The target was archease from an Armatimonadota bacterium, a member of a family known for helping the RNA ligase RtcB do its work.

Target sequence: MCIRWYPSLRMTSERTFTILEHTADKGIYAKGRTMGEAFESAAYGMFSLFVNPKNYVPTASREVQIYADDREQLLWKWLSELIFDFEVEKRLPLDFRITDIDDTHLTAKVYYRKVGEDIEFRGSNVKAVTFHQLEVAEKDGIWHVQVYFDV

We started from a 90-residue minibinder built around two long helices.

Starting binder sequence: QRYSEELRRARREYEEARAEYRRAYRKYYRSLAELYAEYERARRDSDDDDEKYAAYEEYKANRKKAYHEYMEAAEAYYRAYRKYRAALRQ

In silico complex, binder last:
Amino acid sequence: MCIRWYPSLRMTSERTFTILEHTADKGIYAKGRTMGEAFESAAYGMFSLFVNPKNYVPTASREVQIYADDREQLLWKWLSELIFDFEVEKRLPLDFRITDIDDTHLTAKVYYRKVGEDIEFRGSNVKAVTFHQLEVAEKDGIWHVQVYFDV
Amino acid sequence: QRYSEELRRARREYEEARAEYRRAYRKYYRSLAELYAEYERARRDSDDDDEKYAAYEEYKANRKKAYHEYMEAAEAYYRAYRKYRAALRQ
Repeated sequence: MCIRWYPSLRMTSERTFTILEHTADKGIYAKGRTMGEAFESAAYGMFSLFVNPKNYVPTASREVQIYADDREQLLWKWLSELIFDFEVEKRLPLDFRITDIDDTHLTAKVYYRKVGEDIEFRGSNVKAVTFHQLEVAEKDGIWHVQVYFDV
Repeated sequence: QRYSEELRRARREYEEARAEYRRAYRKYYRSLAELYAEYERARRDSDDDDEKYAAYEEYKANRKKAYHEYMEAAEAYYRAYRKYRAALRQ
């Protein structure tokens, strides 16, 4: 049995999310040391609203390329693509690697497994990404994103 | 005034695009349900694996088409939103 080695998360790089508590809608505030890390955190946070991703292991991956008019639309399209994977393709995305990103374009690798009966869902799944308070910004060297969902 | 009219027009266009988007959203999810039901009937009625495979490929193609139509409405809504926000900052 391997001793679990847990590399500490980079103390100056924070890839994380927070569920927004003060609204009737469900939302995510996420951050990272780069825009890509913030987008990864947002994706992980979105699925965490209705599943526990750490309980499952990816079995496949795919490449994603997205074009948008600005940062906010890029975030919106990124999360919408993942909802497409879940709702239409019956894939459960579990991990995300943004490999290239700027204000209008991203490439990523999405790690997923098939949606199946062994997956424990909690609450209602996310149906759509909204424009309500949609924001992508950098402040003091940290990237933040904010987004709300229809559930 | 002239920019008050521009703001009112931008708001109206935004609200119209939002309504169109919400209709496209409902249509999209209704289409998904209909496409799945159509696929399941074709699969159950087939006695040939090649026909089952073809039915599944048709279902996937139609899902993708429906998604693209939905995304066109979503992009139009976003552009109207940006225009309205720009008018508010005048």

Both helices faced the target. On helix 1, the binder's Tyr25 packed against the target's Ala128, and Tyr29 hydrogen-bonded to the backbone of the target's Lys127. Helix 2 did more of the work. Near one end of the site, its Arg63 and Tyr67 met the target's Val88 and Phe84. Further along, Met71 and Ala74 lay against the target's Trp76, and Glu75 paired with Lys77. Beyond them, Tyr77, Tyr78 and Tyr81 reached the target's Phe131, while Arg79 and Arg82 faced the acidic Asp69 and Asp70. Everything that follows, structures and binding effects alike, was computed from predicted complexes, not measured at the bench. Each design was compared with the current lead, which at this point was the starting binder.

The first design combined Leu32→Tyr on helix 1 with Met71→Ala on helix 2. Leu32 had no steady contact with the target, whereas Met71 packed on the target's Trp76. The modelled interaction got weaker, and the lead stayed as it was. Neither new side chain was placed with confidence. Alanine is probably too short to replace methionine's packing against the tryptophan.

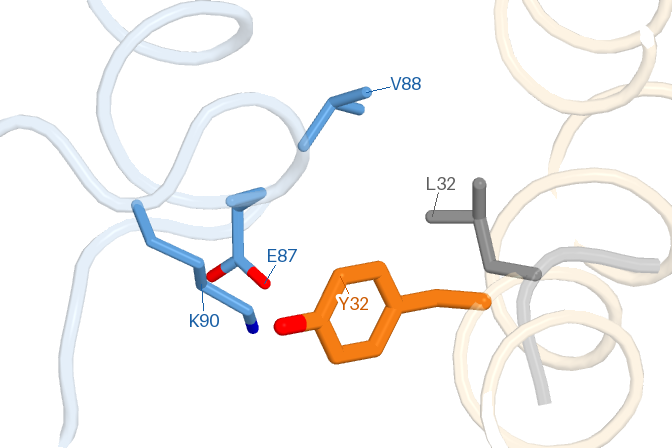
Leu32→Tyr laid onto the earlier design's pose, with the old side chain gray, the new one orange and the target's Glu87, Val88 and Lys90 blue. The close-ups each come from a single predicted structure, whose polar contacts are dashed; the text follows the consensus of the predictions, so the two can differ.

Next came Tyr29→Asp with Tyr78→Phe. Tyr29 held the backbone of the target's Lys127; Tyr78 hydrogen-bonded to the target's Asp70 and packed on Asp70, Gln73 and Phe131. Predicted affinity was lower, so neither mutation was kept. The model was unsure where both replacements sat. One likely factor is that phenylalanine has no hydroxyl with which to keep the bond to Asp70.

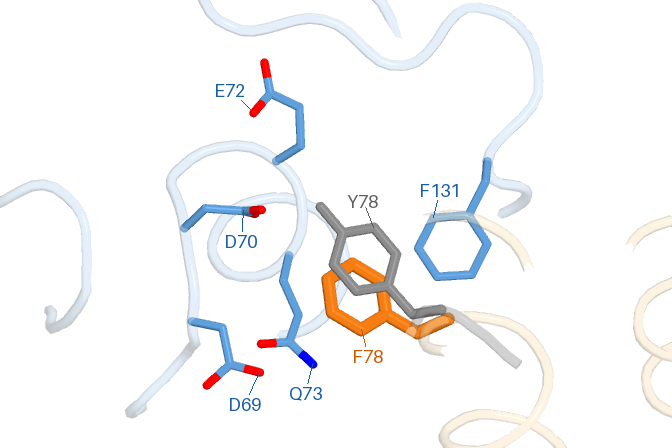
Tyr78→Phe beside the target's Asp69, Asp70, Glu72, Gln73 and Phe131.

The third design paired Tyr25→Ala with Glu75→Leu. Tyr25 packed on the target's Ala128, and Glu75 both packed on and formed a salt bridge with the target's Lys77. This design was expected to be a weaker binder than the lead, which remained unchanged. No reliable position emerged for either new residue. Alanine's small side chain probably could not make up for the lost tyrosine ring, though the two mutations were never separated here.

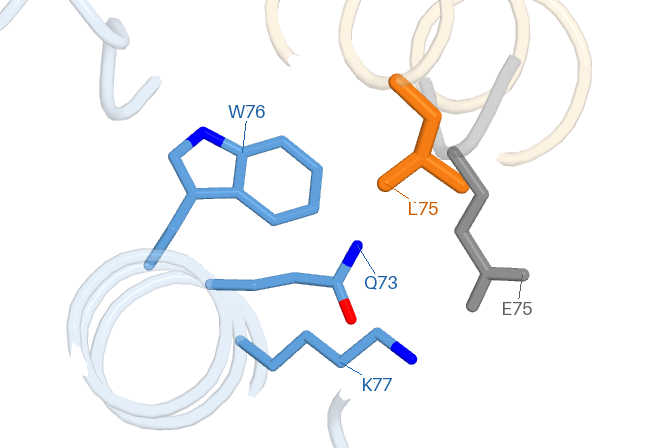
Glu75→Leu beside the target's Gln73, Trp76 and Lys77.

Tyr29→Asp then returned, this time with Asp45→Asn. Tyr29 still supplied the hydrogen bond to the backbone of Lys127, while Asp45, near the end of helix 1, had no steady contact with the target. Computed binding went down, and the lead held. Both substitutes were left in uncertain positions. Since Asp45 had little to lose at the interface, the likelier cost was swapping a large aromatic residue for a short, charged one at position 29.

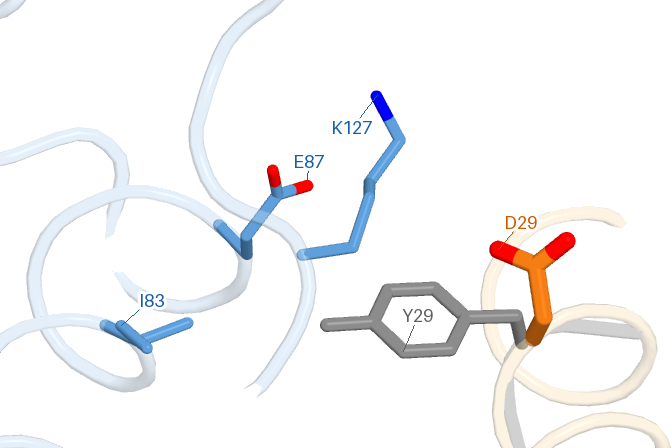
Tyr29→Asp laid onto the earlier design's pose, beside the target's Ile83, Glu87 and Lys127.

Two helix 2 residues changed together in the following design: Arg63→Lys and Tyr78→His. Arg63 packed on the target's Val88 and hydrogen-bonded to its backbone; Tyr78 made its contacts with Asp70, Gln73 and Phe131. The pair was computed to be unfavorable, and the lead was retained. Neither new side chain had a dependable pose. Histidine is smaller than tyrosine and lacks its phenol group, which may have weakened the anchor at position 78.

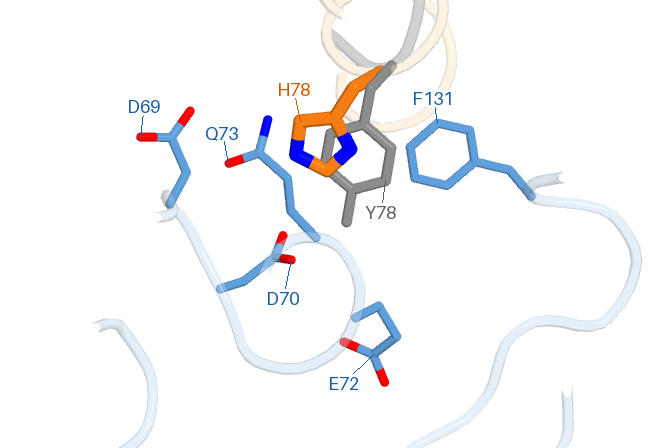
Tyr78→His beside the target's Asp69, Asp70, Glu72, Gln73 and Phe131.

Arg63 changed again, now as Arg63→Ile, together with Tyr67→Phe. The arginine contacted Val88 as before, and Tyr67 packed on the target's Phe84. Predicted affinity was essentially unchanged, and the design did not replace the lead. Ile63 packed on both Phe84 and Val88, Phe67 kept its contact with Phe84, and the binder's Met71 picked up packing on Lys77. Greasy contact at position 63 may have compensated for the arginine's lost hydrogen bond.

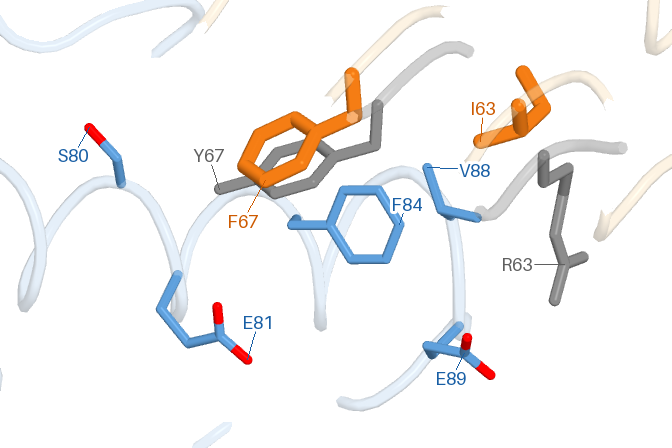
Arg63→Ile and Tyr67→Phe beside the target's Ser80, Glu81, Phe84, Val88 and Glu89.

Another design joined Tyr25→Glu on helix 1 to Ala74→Thr on helix 2. Tyr25 packed on the target's Ala128, and Ala74 lay against the target's Trp76. The result was a weaker modelled interaction, with no change of lead. The model could not settle either residue. A charged glutamate is a poor stand-in for an aromatic ring against alanine, which may account for part of the loss.

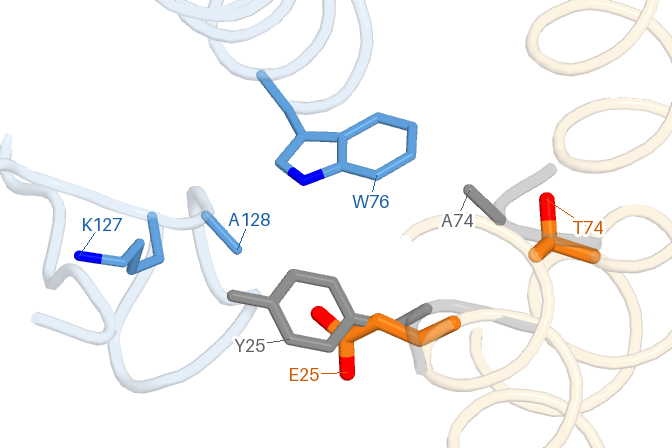
Tyr25→Glu and Ala74→Thr laid onto the earlier design's pose, beside the target's Trp76, Lys127 and Ala128.

We then looked at Tyr67→Met with Arg79→Tyr. Tyr67 packed on the target's Phe84, and Arg79 formed a salt bridge with the target's Asp69. Predicted affinity fell, and both original residues stayed. The placements of Met67 and Tyr79 were not trustworthy. Tyrosine carries no positive charge to offer Asp69, so losing that pairing is one plausible cause.

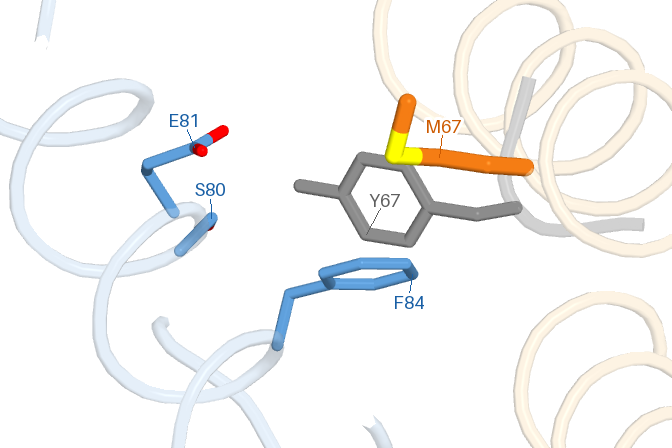
Tyr67→Met beside the target's Ser80, Glu81 and Phe84.

The next pair was Tyr25→Leu and Arg82→His. Tyr25 contacted Ala128, while Arg82 packed on and formed a salt bridge with the target's Asp70. The combination was expected to be a weaker binder, and the lead was not displaced. Neither substitute took up a clear position. Histidine is usually less positively charged than arginine, so a weaker pairing with Asp70 may have contributed.

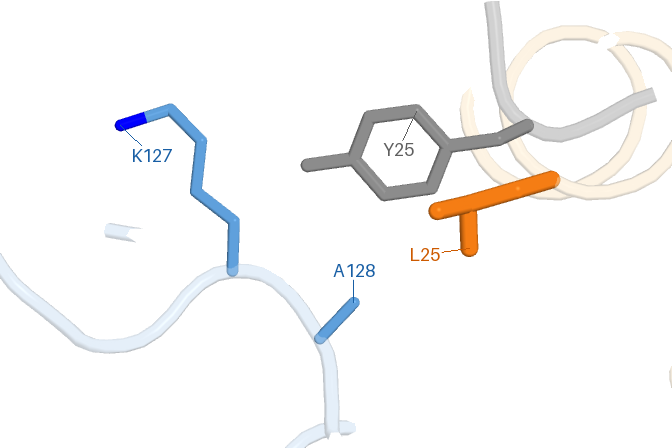
Tyr25→Leu beside the target's Lys127 and Ala128.

Positions 67 and 79 were revisited with Tyr67→Ser and Arg79→Asn. The original residues again provided packing on Phe84 and the salt bridge with Asp69. This time computed binding went down sharply, and the lead remained the starting binder. Both new side chains were poorly defined. Serine is small and polar, probably a bad match for Phe84, but the simultaneous loss of arginine's charge means the damage cannot be assigned to one position.

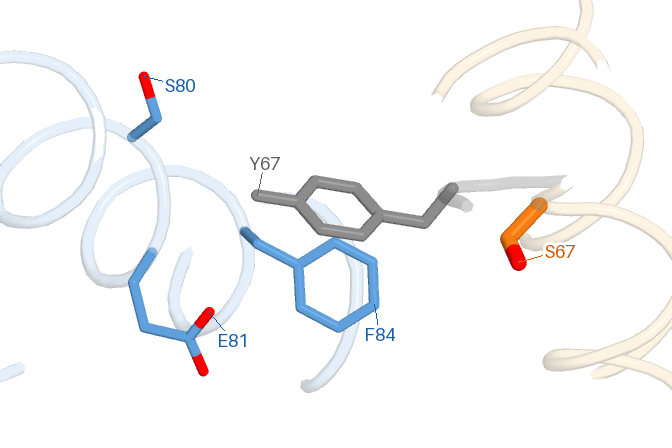
Tyr67→Ser beside the target's Ser80, Glu81 and Phe84.

Then came Arg63→Met with Glu75→Val. Arg63 had its packing and backbone hydrogen bond at Val88; Glu75 had its salt bridge with Lys77. The modelled interaction became far stronger, and both mutations were carried forward in a new current lead. Met63 packed on Val88, while Val75 only grazed Gln73 and Lys77. Elsewhere, the binder's Tyr25 gained a hydrogen bond to Asp150, Tyr56 one to the backbone of Val88, and Lys60 a salt bridge with Glu89; Tyr81 lost its packing on Phe131. A hydrophobic residue at 63 plausibly suited Val88, but the gain belongs to the pair.

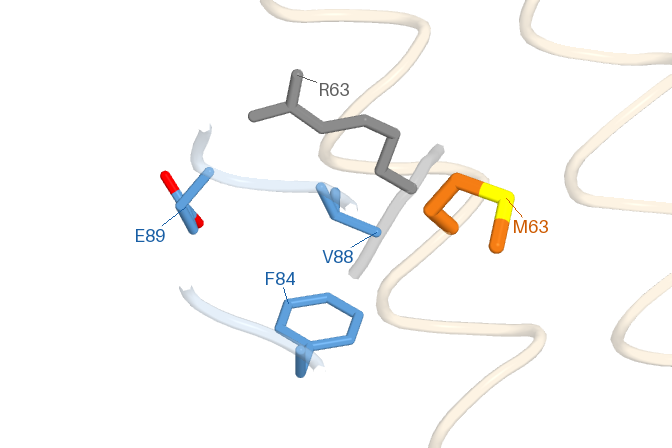
Arg63→Met beside the target's Phe84, Val88 and Glu89.

On that new background, Ala74→Lys was combined with Tyr78→His. Ala74 now packed on both Trp76 and Phe131 of the target, and Tyr78 still held Asp70, Gln73 and Phe131. The design was computed to be strongly unfavorable, leaving the Met63, Val75 lead in place. Neither replacement was confidently positioned. A long, charged lysine probably fits badly where a small alanine had sat against two aromatic residues.

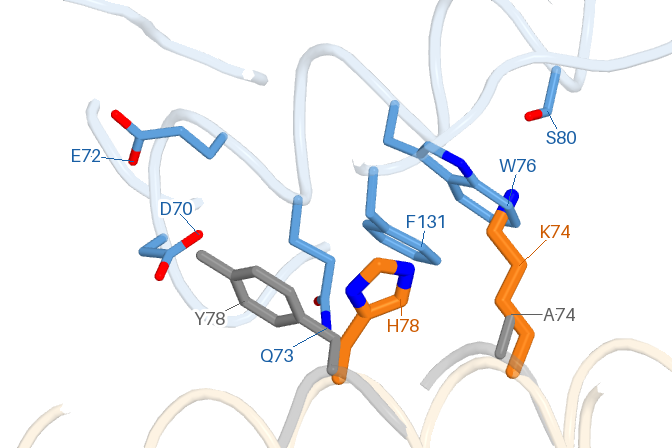
Tyr78→His and Ala74→Lys laid onto the earlier design's pose, beside the target's Asp70, Glu72, Gln73, Trp76, Ser80 and Phe131.

Tyr56→Phe and Lys64→Met followed. Tyr56 hydrogen-bonded to the backbone of the target's Val88; Lys64 packed on Phe84 and formed a salt bridge with Glu89. Computed binding stayed about level, so the lead did not change. Phe56 made only slight contact with Val88 and Glu89, and Met64 kept the packing on Phe84. The binder's Tyr29 gained packing and a hydrogen bond at Glu87, and Tyr36 packed on Lys90, though Ala74 lost Phe131. These new contacts may have offset the lost polar ones.

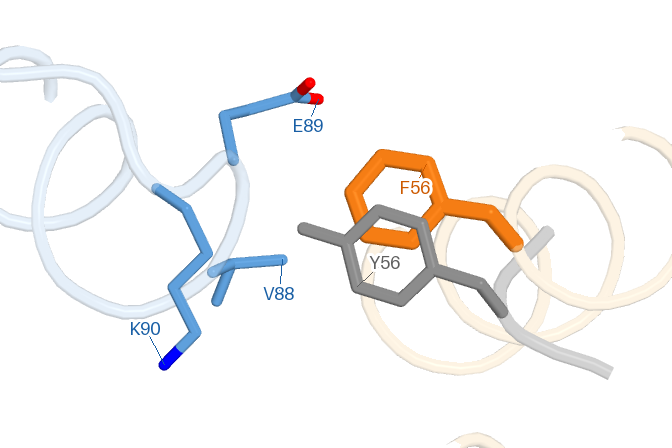
Tyr56→Phe beside the target's Val88, Glu89 and Lys90.

Leu32→Tyr came back alongside Tyr56→Val. Leu32 now lightly brushed the target's Glu87 and Val88, and Tyr56 provided its hydrogen bond to the Val88 backbone. Predicted affinity was much lower, and the lead survived. Tyr32 actually packed on and hydrogen-bonded to Glu87, but Val56 had no steady contact. The binder's Tyr70 gained packing on Trp76 and Met71 on Lys77, while Tyr67 lost a hydrogen bond to the backbone of Glu81. Valine cannot replace tyrosine's side-chain hydrogen bond, yet the contacts alone do not explain so large a drop.

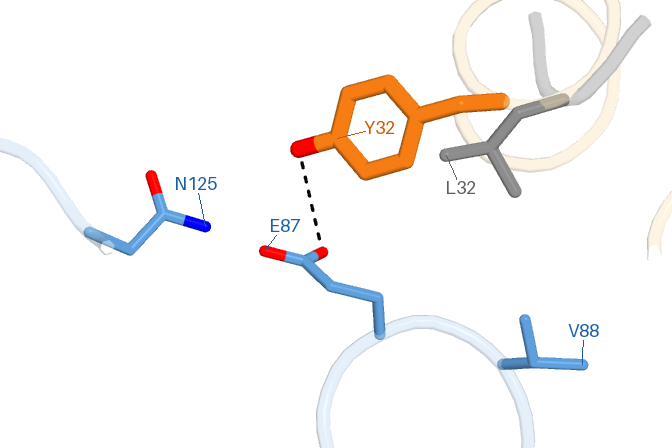
Leu32→Tyr beside the target's Glu87, Val88 and Asn125.

Another design tested Leu32→Asp with Lys64→Pro. Leu32 had its light contact with Glu87 and Val88, and Lys64 its packing on Phe84 and salt bridge with Glu89. It was expected to be a much weaker binder, and the lead was kept. Neither residue found a confident pose. Proline tends to disrupt helices, so placing it within helix 2 may have cost more than the lysine's contacts alone.

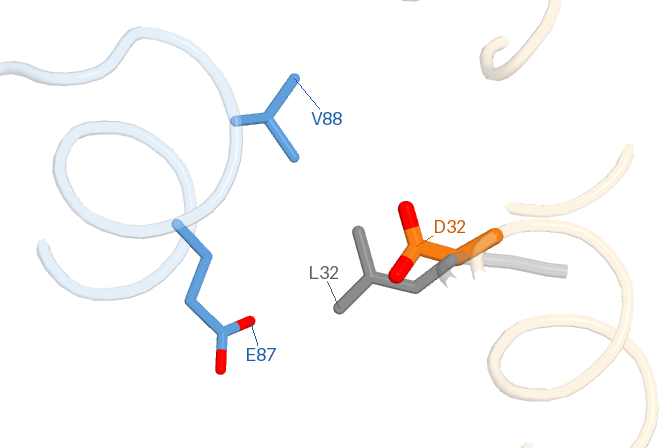
Leu32→Asp laid onto the earlier design's pose, beside the target's Glu87 and Val88.

Tyr67→Phe was also tried on this lead, with Ala74→Gly. Tyr67 packed on Phe84 and hydrogen-bonded to the backbone of the target's Ser80 and Glu81; Ala74 packed on Trp76 and Phe131. Predicted affinity was higher, and both mutations joined the lead. Phe67 packed on Ser80 and Phe84, while Gly74 touched Trp76 and Phe131 only lightly. The binder's Tyr21 gained packing on Trp76, and Val75 on Gln73. Hydrophobic packing at 67 may have outweighed the lost hydrogen bonds, though the benefit cannot be split between the two mutations.

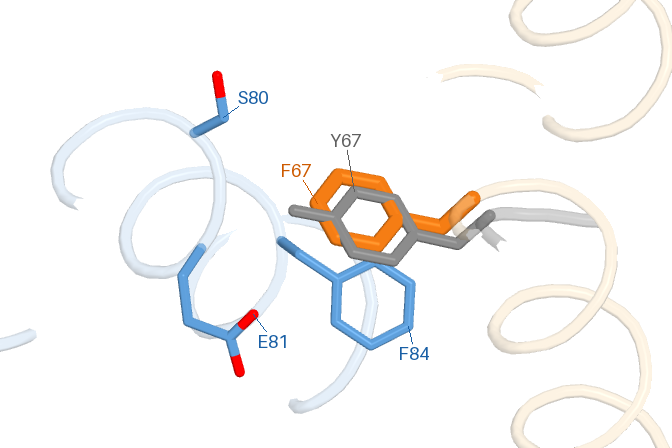
Tyr67→Phe beside the target's Ser80, Glu81 and Phe84.

That design finished as the overall best, with predicted binding far stronger than the starting binder's. It carried Arg63→Met, Tyr67→Phe, Ala74→Gly and Glu75→Val.

Final binder sequence: QRYSEELRRARREYEEARAEYRRAYRKYYRSLAELYAEYERARRDSDDDDEKYAAYEEYKANMKKAFHEYMEAGVAYYRAYRKYRAALRQ

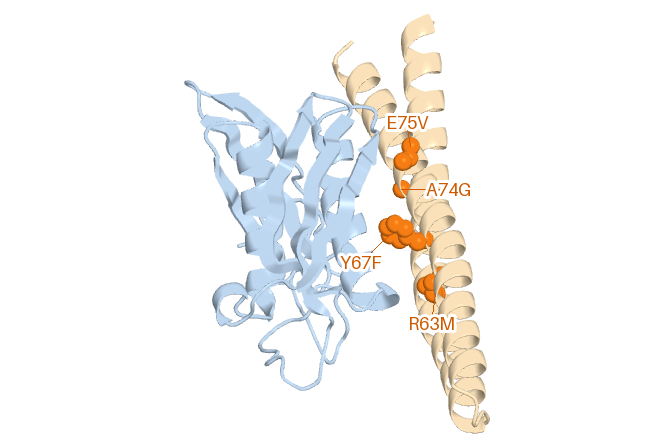
The whole final complex, with the target pale blue, the binder pale orange and the side chains that differ from the start shown as orange spheres.

So what did this target seem to want? The predictions favored a greasy strip along helix 2. Met63 lay against the target's Phe84 and Val88, Phe67 against Ser80 and Phe84, and Met71 against Trp76 and Ser80. At 63, isoleucine held level and methionine came with a large gain, while lysine appeared in a weaker pair. At 67, phenylalanine was tolerated once and favored once; methionine and serine both appeared in losing pairs, so hydrophobicity alone may not be enough there.

Around that strip, the predictions favored keeping particular polar and aromatic anchors. Tyr78 reached Asp70, Gln73 and Phe131, and every design that replaced it was weaker. Arg79 and Arg82 matched the acidic Asp69 and Asp70, and designs that removed either charge also lost ground. On helix 1, Tyr25 and Tyr29 served Ala128, Asp150 and Lys127, and no replacement at either position helped. Because partners changed too, these are cautious lessons, not isolated measurements.

Position 74 appeared to want something very small: glycine came with a gain, threonine and lysine with losses. Position 75 did not need its original charge, since valine was part of a much better pair, although leucine was part of a worse one. Tyr56 had some latitude, with phenylalanine about neutral beside Lys64→Met, but valine appeared in a far weaker design. The predictions gave reasons to avoid bulk or charge at 74, proline at 64, and the loss of the arginines facing the acidic loop. Whether the final binder truly holds archease remains a question for the bench.